# Nanobody swaps against ChaB

The target is the cation transport regulator ChaB.

Target sequence: MPYKTNKDLPENVKNHLPKHAQDIFREAFNHAHEEYSDPSKRRDPDEELDTVCFKVAWAAVHNKYEKGEDKDWHRF

Starting nanobody, numbered sequentially along the chain: QLQLVESGGGLVQAGGSMRLSCAASRNIGIAVIGWHRQAPGKQRELVAKIVGDGADYADSVKGRFTISRDNTKNTVYLQMNSLKVEDTAVYYCAAGLSDGPDTYWGQGTQVTVSS

This is the structural model for those sequences.
């Protein structure tokens, strides 16, 4: 499990997201990290595991939240 | 890094139909794409969003509007049927990409529904 708590997240993730969105990012990243440890399960088997995991995590965040004009994140 | 260009807006009579297009400047992959609208004096509101095969709609447009995407053209559509005067607004498309925190916005296209 790459990120046990939100404190373990990269600074650019923590600096951009509120706590609830950080939870979603971390959980999606960690799940993807386990799921895609097998390269044959990835859309592109040549893509690095961490790259796949970041893509999945950001997609999960955007599916639940949107960054508004006020620069704050708002749940859909 | 990403440009979104809306088109298809204009003037339409109540009860009519219109299709909006949002063309992306590149392949957007597993992006979350949404249509928002802002009527005069109101806050911008989400109208519809699409993620993969799933679509969600605001209650005010459910059953009348359909969001879809054509991955071969990097384009997302909003089919608007049974239009009402209340649908008059500037419509914006927005994308949240898997590469970071930013939301990308188009310039907006005016939709005017006359009675």
């Amino acid at each position: 499990m790459p990120y046990k708590t939100n404190k373990d997240l990269p600074e650019n993730v923590k600096n951009h997201l509120p706590k609830h969105a950080q939870d979603i990012f971390r959980e999606a990243f960690n799940h993807a990290h386990e799921e895609y440890s097998d390269p044959s399960k990835r859309r592109d088997p040549d893509e690095e595991l961490d790259t796949v995991c970041f893509k999945v995590a950001w997609a999960a965040v955007h599916n639940k939240y949107e960054k508004g004009e006020d620069k704050d994140w708002h749940r859909f | 890094q990403l440009q979104l260009v809306e088109s298809g807006g204009g003037l339409v009579q109540a009860g009519g139909s219109m299709r909006l297009s949002c063309a992306a400047s590149r392949n957007i992959g597993i992006a979350v794409i949404g249509w928002h609208r802002q009527a005069p004096g109101k806050q911008r509101e989400l109208v519809a969003k699409i993620v993969g095969d799933g679509a969600d709609y605001a209650d005010s447009v459910k059953g009348r509007f359909t969001i879809s995407r054509d991955n071969t053209k990097n384009t997302v559509y909003l089919q608007m049927n049974s239009l009402k005067v209340e649908d008059t607004a500037v419509y914006y498309c927005a994308a949240g990409l898997s590469d970071g925190p930013d939301t990308y916005w188009g310039q907006g296209t005016q939709v005017t529904v006359s009675s």

All structures and binding effects here are computed rather than measured, so they may be mistaken.

## Mutant 1: S98T

Binder Ser98 lies in CDR3 and has no assignable partner, because the starting design does not dock convincingly. The swap gives a predicted gain and becomes the running best. A defined pose appears, with Thr98 against target Lys55. Threonine's extra methyl group may offer a little surface to the lysine's hydrocarbon stem.

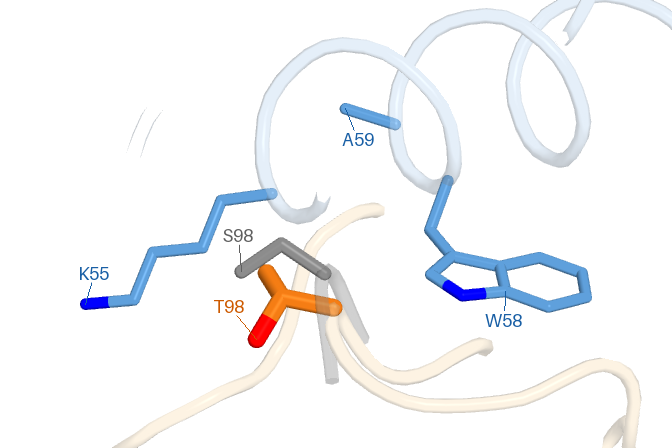
S98T beside target Lys55, Trp58 and Ala59, with the old side chain gray, the new one orange and target residues blue. Only one of the repeated predictions is pictured each time, with dashes for its possible hydrogen bonds; the discussion ignores those that don't recur across predictions.

## Mutant 2: V32Y + K49W

In the binder's CDR1, Val32 rests on target His62, while Lys49 in CDR2 hydrogen-bonds to the backbone and side chain of target Asn63. The predicted loss is large, and no reliable pose remains. Tryptophan cannot reproduce lysine's flexible, charged donor, and either new ring could crowd the interface.

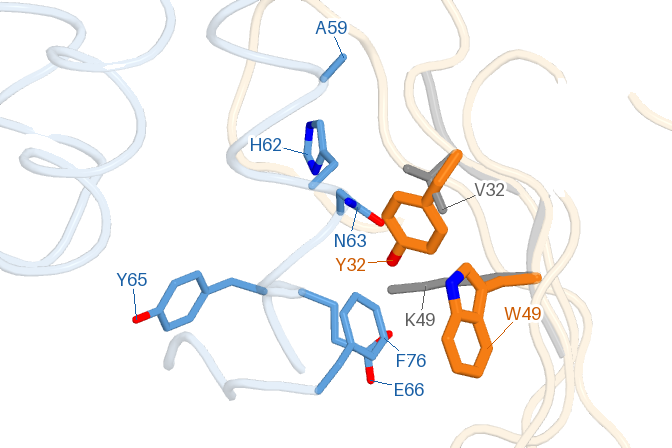
V32Y + K49W laid onto the earlier pose, near target His62, Asn63, Glu66 and Phe76.

## Mutant 3: V32I + K49N + D102N

The same binder contacts with target His62 and Asn63 are involved, along with the salt bridge from CDR3 Asp102 to target Lys67. This comes out as a predicted loss, with uncertain docking. Shortening residue 49 or neutralizing residue 102 could cost a polar link, though the larger isoleucine may also contribute.

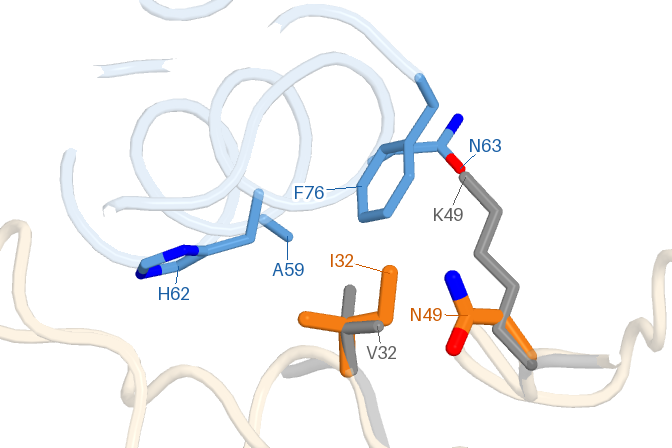
V32I and K49N superimposed on the earlier pose, with target Ala59, His62, Asn63 and Phe76.

## Mutant 4: D56N + T98Y + D99N

Binder Asp56, in CDR2, has no stable partner. In CDR3, Thr98 meets target Lys55 and Asp99 grazes target Trp58. The result is a predicted gain, and all three swaps enter the running best.

Tyr98 spans target Lys55 and Ala59, and binder Thr103 picks up packing against target Glu66. The asparagines behave much as the aspartates did. The ring's broader coverage of the target helix is a plausible explanation, but removing negative charge could matter too.

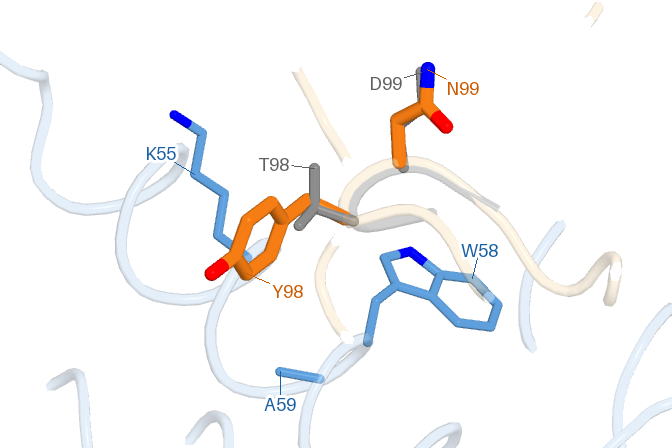
T98Y and D99N with target Lys55, Trp58 and Ala59.

## Mutant 5: A31V + G54K

CDR1 Ala31 sits against target Ala59, whereas CDR2 Gly54 makes no lasting contact. Together the swaps bring a predicted loss. Val31 reaches target Lys55 as well as Ala59, binder Val32 also meets Ala59, and the backbone of binder Tyr98 bonds to target Trp58. In exchange, Tyr98 leaves Ala59, and framework His36 and Leu46 lose their packing on target Glu66 and Phe76, respectively. The new contacts seem not to repay what is given up.

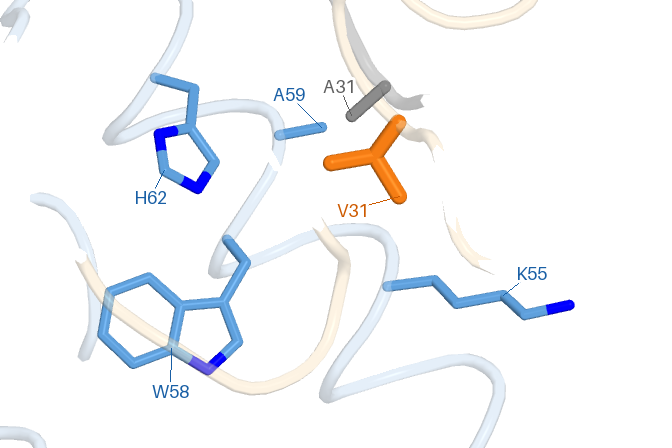
A31V next to target Lys55, Trp58, Ala59 and His62.

## Mutant 6: G54K + A55T

Neither Gly54 nor Ala55 in the binder's CDR2 consistently reaches ChaB. A loss is predicted. The replacements find no partners either, so the contacts do not explain it.

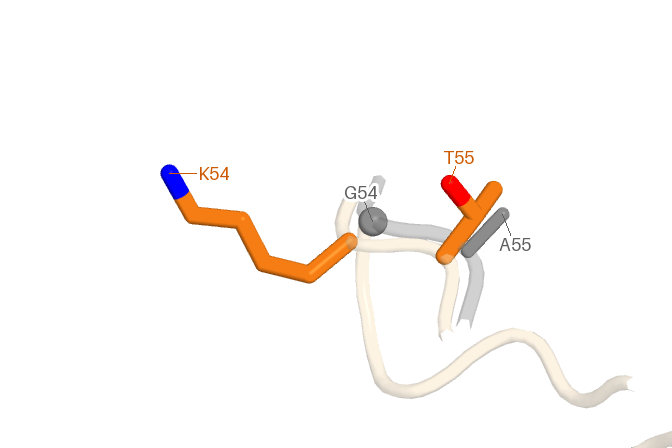
G54K + A55T, with no target residue near enough to draw.

## Mutant 7: T103D

CDR3 Thr103 lies against target Glu66 and Lys67 and hydrogen-bonds to the Lys67 backbone. This single swap causes a large predicted loss and leaves the pose unresolved. Aspartate lacks both threonine's methyl group and its hydroxyl donor, and its charge would probably be unwelcome beside Glu66.

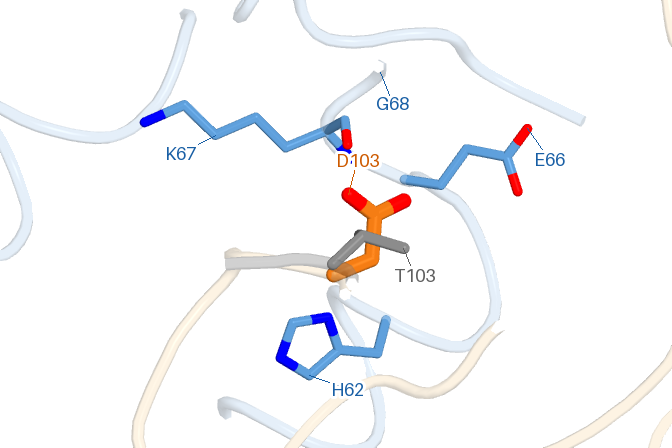
T103D placed on the earlier pose, near target His62, Glu66, Lys67 and Gly68.

## Mutant 8: L97F + G100T

Both Leu97 and Gly100 in CDR3 use their backbones to hydrogen-bond to target His62. The mutant suffers a large predicted loss and no longer docks reliably. Backbone bonds depend on loop shape, which a bulkier ring or a branched replacement for glycine could distort.

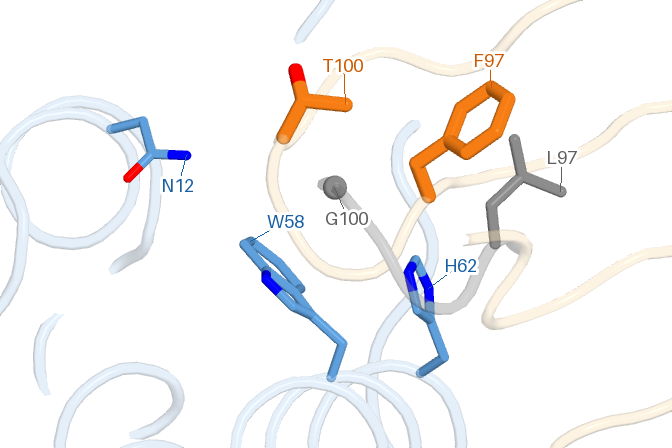
L97F + G100T with target Asn12, Trp58 and His62.

## Mutant 9: I28D + G54K

Binder Ile28 in CDR1, like Gly54, has no persistent contact with the target. The pair yields a predicted loss. Neither new side chain engages ChaB, but binder His36 stops packing against target Glu66. Any effect is presumably indirect, through loop shape or charge.

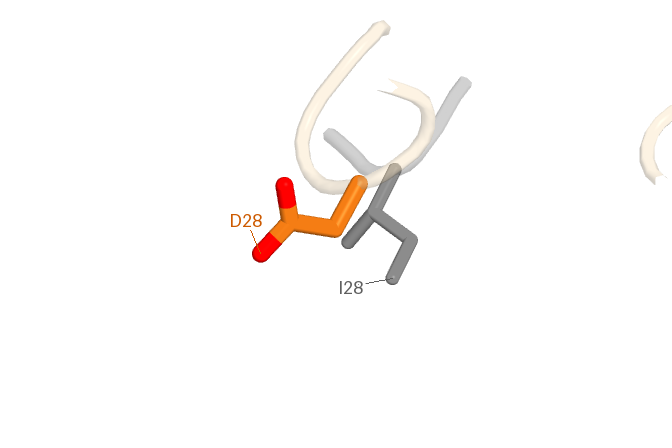
I28D, with no target residue within drawing range.

## Mutant 10: G96A + T103S

CDR3 Gly96 just brushes target His62, and Thr103 holds the target strand at Glu66 and Lys67. A large predicted loss follows, with no dependable pose. Each swap amounts to one methyl group: adding it at 96 may crowd the loop, while removing it at 103 may weaken packing even though a hydroxyl remains.

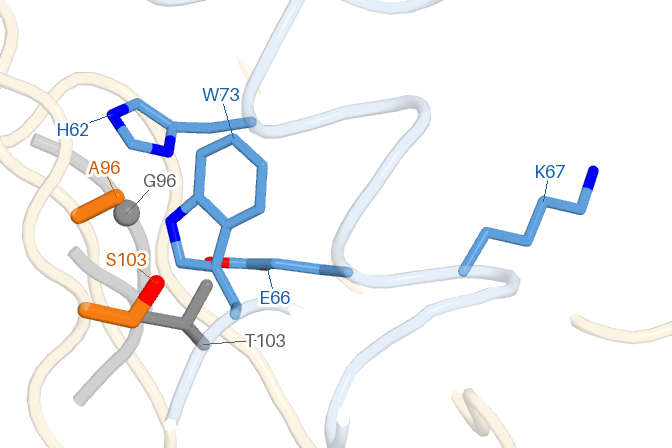
G96A + T103S near target His62, Glu66, Lys67 and Trp73.

## Mutant 11: D53L + G96H + P101V

Binder Asp53 in CDR2 lacks a regular partner, Gly96 skims target His62, and CDR3 Pro101 nestles among target His16, Trp58 and Trp73. The prediction is a large loss, and the binder cannot be placed with confidence. Histidine may not fit at 96, and valine gives up a rigid ring that probably suits this aromatic patch. Their shares, and that of D53L, cannot be separated.

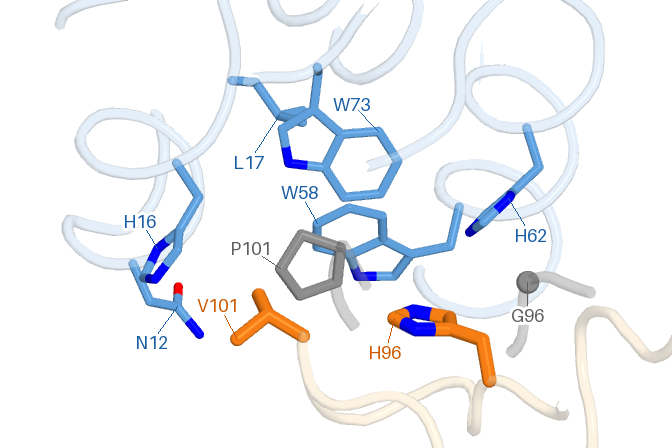
G96H and P101V among target His16, Trp58, His62 and Trp73.

## Mutant 12: G96L + D102H

These swaps replace binder Gly96, at the edge of target His62, and binder Asp102, the charge partner of target Lys67. They produce a large predicted loss without a settled pose. Leucine may need more room than the loop has, and a mostly neutral histidine cannot replace the salt bridge.

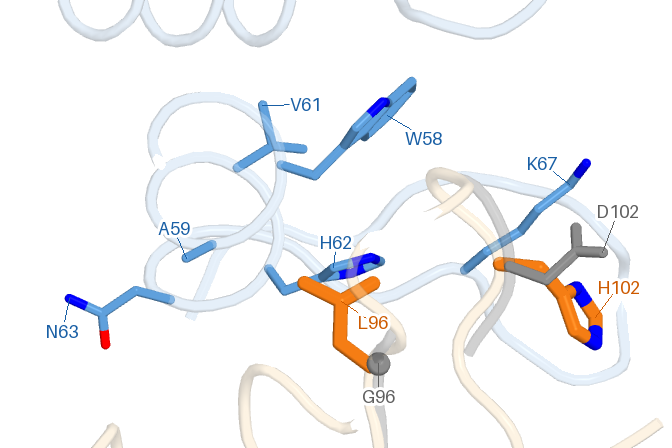
G96L + D102H overlaid on the earlier pose, with target Trp58, His62, Asn63 and Lys67.

## Mutant 13: G96S + P101I

Binder Gly96 lightly contacts target His62, while Pro101 occupies the patch formed by target His16, Trp58 and Trp73. Here too the predicted loss is large and the docking ill-defined. Glycine and proline have distinctive backbone preferences, so a change in CDR3 shape is plausible, although neither is tested alone here.

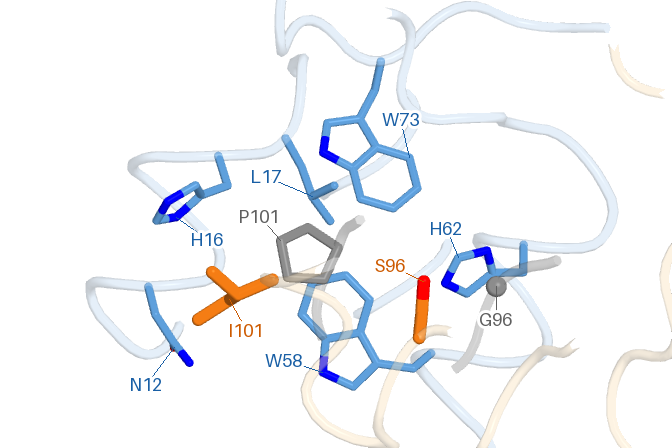
G96S + P101I beside target His16, Trp58, His62 and Trp73.

## Mutant 14: K49I + G100I + D102N

Binder Lys49 bonds to target Asn63, the Gly100 backbone to target His62, and Asp102 pairs with target Lys67. Changing all three leads to a large predicted loss, and no convincing complex forms. Isoleucine has no side-chain donor and asparagine no charge, so several polar links probably fail together, perhaps with added strain at 100.

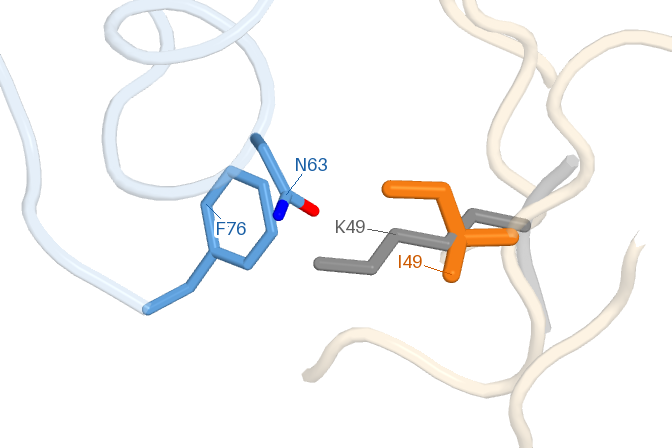
K49I mapped onto the earlier pose, next to target Asn63 and Phe76.

## Mutant 15: A31V

Binder Ala31, which leans on target Ala59, now changes alone. The outcome is a large predicted loss with no trustworthy pose. Valine may be awkward against the helix in this arrangement. However, it docks when paired with G54K in mutant 5, so its effect appears to depend on the rest of the binder.

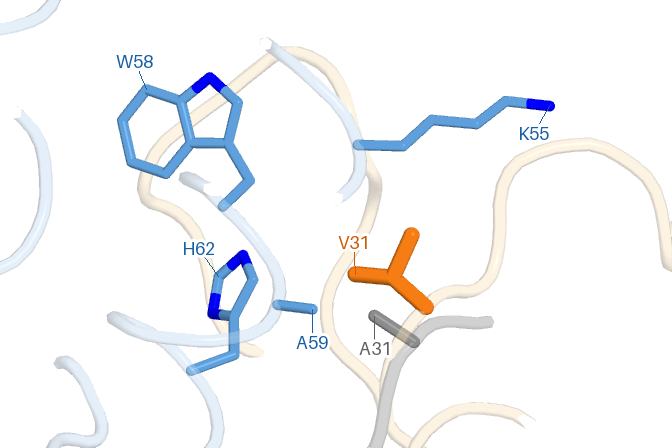
A31V with target Lys55, Trp58, Ala59 and His62.

## Mutant 16: Y98T + N99D

Binder Tyr98 covers target Lys55 and Ala59, and Asn99 makes glancing contact with target Trp58. Reverting them gives a predicted loss. Thr98 retains only Lys55, while Asp99 still grazes Trp58. Since binder Asn56 stays in place, the CDR3 pair appears useful in itself, and the contacts point tentatively to the tyrosine.

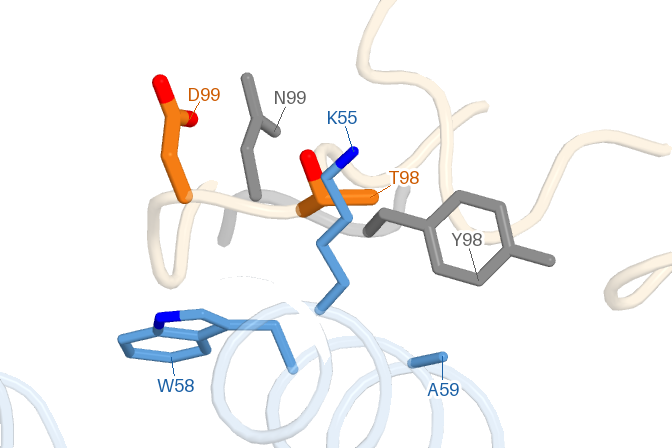
Y98T + N99D alongside target Lys55, Trp58 and Ala59.

## Mutant 17: G54K

Binder Gly54, which has no steady partner on ChaB, is the only residue changed. The swap registers as a predicted loss. Lys54 also stays unengaged, so the contacts offer no reason. This swap may account for part of the losses in mutants 5, 6 and 9.

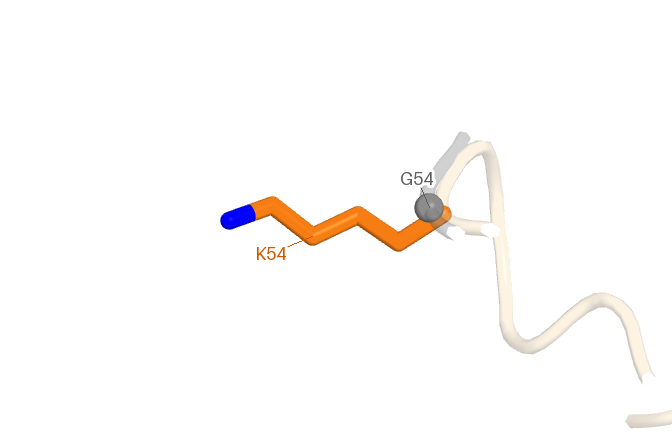
G54K, too far from the target for any of its residues to be drawn.

## Mutant 18: A31V + G52N

Binder Ala31 contacts target Ala59, and CDR2 Gly52 has no sustained contact. The pair delivers a large predicted gain and becomes the running best.

The pose shifts. Val31 now lies on target Lys55, and Asn52 only brushes target Ala59. Framework Arg44 engages target Glu69 through packing, a salt bridge and a backbone hydrogen bond. Binder Lys49 gives up its bonds to target Asn63, and binder His36 its packing on target Glu66.

Because A31V alone is a large predicted loss, Asn52 makes the difference in the valine background, probably by favoring the new orientation, given how little it touches. Whether G52N would help without valine is untested.

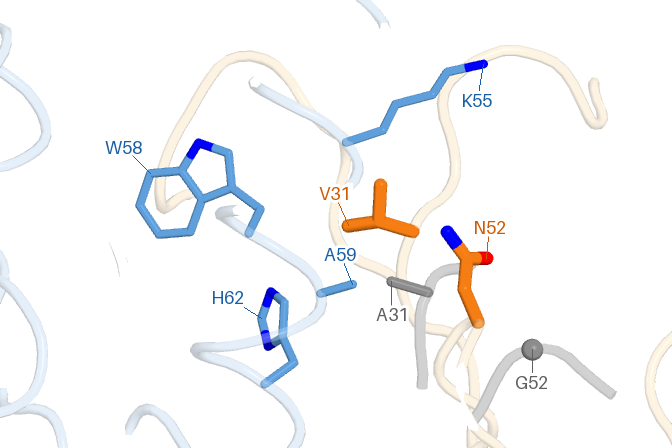
A31V + G52N near target Lys55, Trp58, Ala59 and His62.

## Mutant 19: P101D

In the shifted pose, binder Pro101 fits against target Asn12, His16 and Trp58, and its backbone bonds to target Lys67. The swap is a predicted loss. Asp101 keeps that backbone bond, adds a salt bridge to Lys67 and a hydrogen bond to His16, and lies against target His16, Trp58 and Trp73. Meanwhile, binder Asn99 loses its backbone bond to target Asn12. Stripping water from a carboxylate and loosening the loop may cost more than the new bonds return.

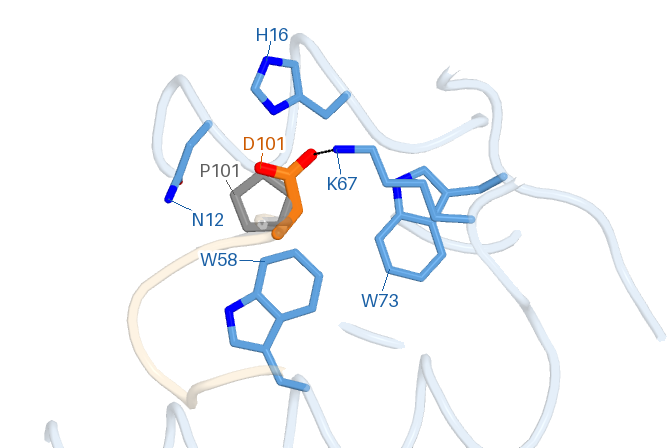
P101D among target Asn12, His16, Trp58, Lys67 and Trp73.

## The final design

Mutant 18 is the best overall, a large predicted gain over the start with a confidently modelled interface. It carries A31V + G52N + D56N + S98Y + D99N.

Final sequence: QLQLVESGGGLVQAGGSMRLSCAASRNIGIVVIGWHRQAPGKQRELVAKIVNDGANYADSVKGRFTISRDNTKNTVYLQMNSLKVEDTAVYYCAAGLYNGPDTYWGQGTQVTVSS

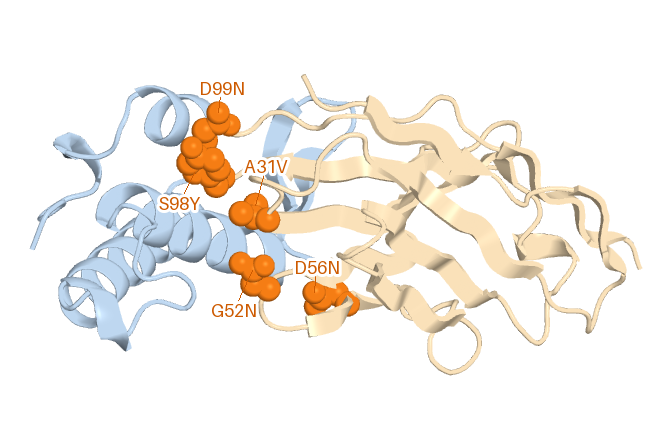
The final complex, with the target pale blue, the binder pale orange and side chains that differ from the start as orange spheres.

## What ChaB wants from a binder

Along the target helix, the predictions favor an aromatic ring and compact hydrophobic side chains. Binder Tyr98 covers target Thr51, Phe54 and Lys55, and its backbone bonds to target Trp58. Binder Val31 meets target Lys55, Val32 meets target His62, and Val51 spans target Ala59, His62 and Asn63. Valine at 31 is favored only alongside Asn52.

The target's acidic residues are matched by basic or hydrogen-bonding groups: binder Arg44 for Glu69, and binder Lys49 and His36 for Glu66. Lys49 also bonds to the target backbone at His62 and Tyr65 and joins binder Asn56 against target Phe76.

In CDR3, the predictions favor proline at 101 against target His16 and Trp58, with the Asn99 backbone bonded to target Asn12. They disfavor aspartate at 101 and, in the earlier pose, aspartate in place of Thr103 or lysine in place of Gly54. They also support keeping binder Gly96, Leu97, Gly100 and Asp102, although for these, as for Val32 and Lys49, the evidence comes only from combined swaps made before the pose shifts.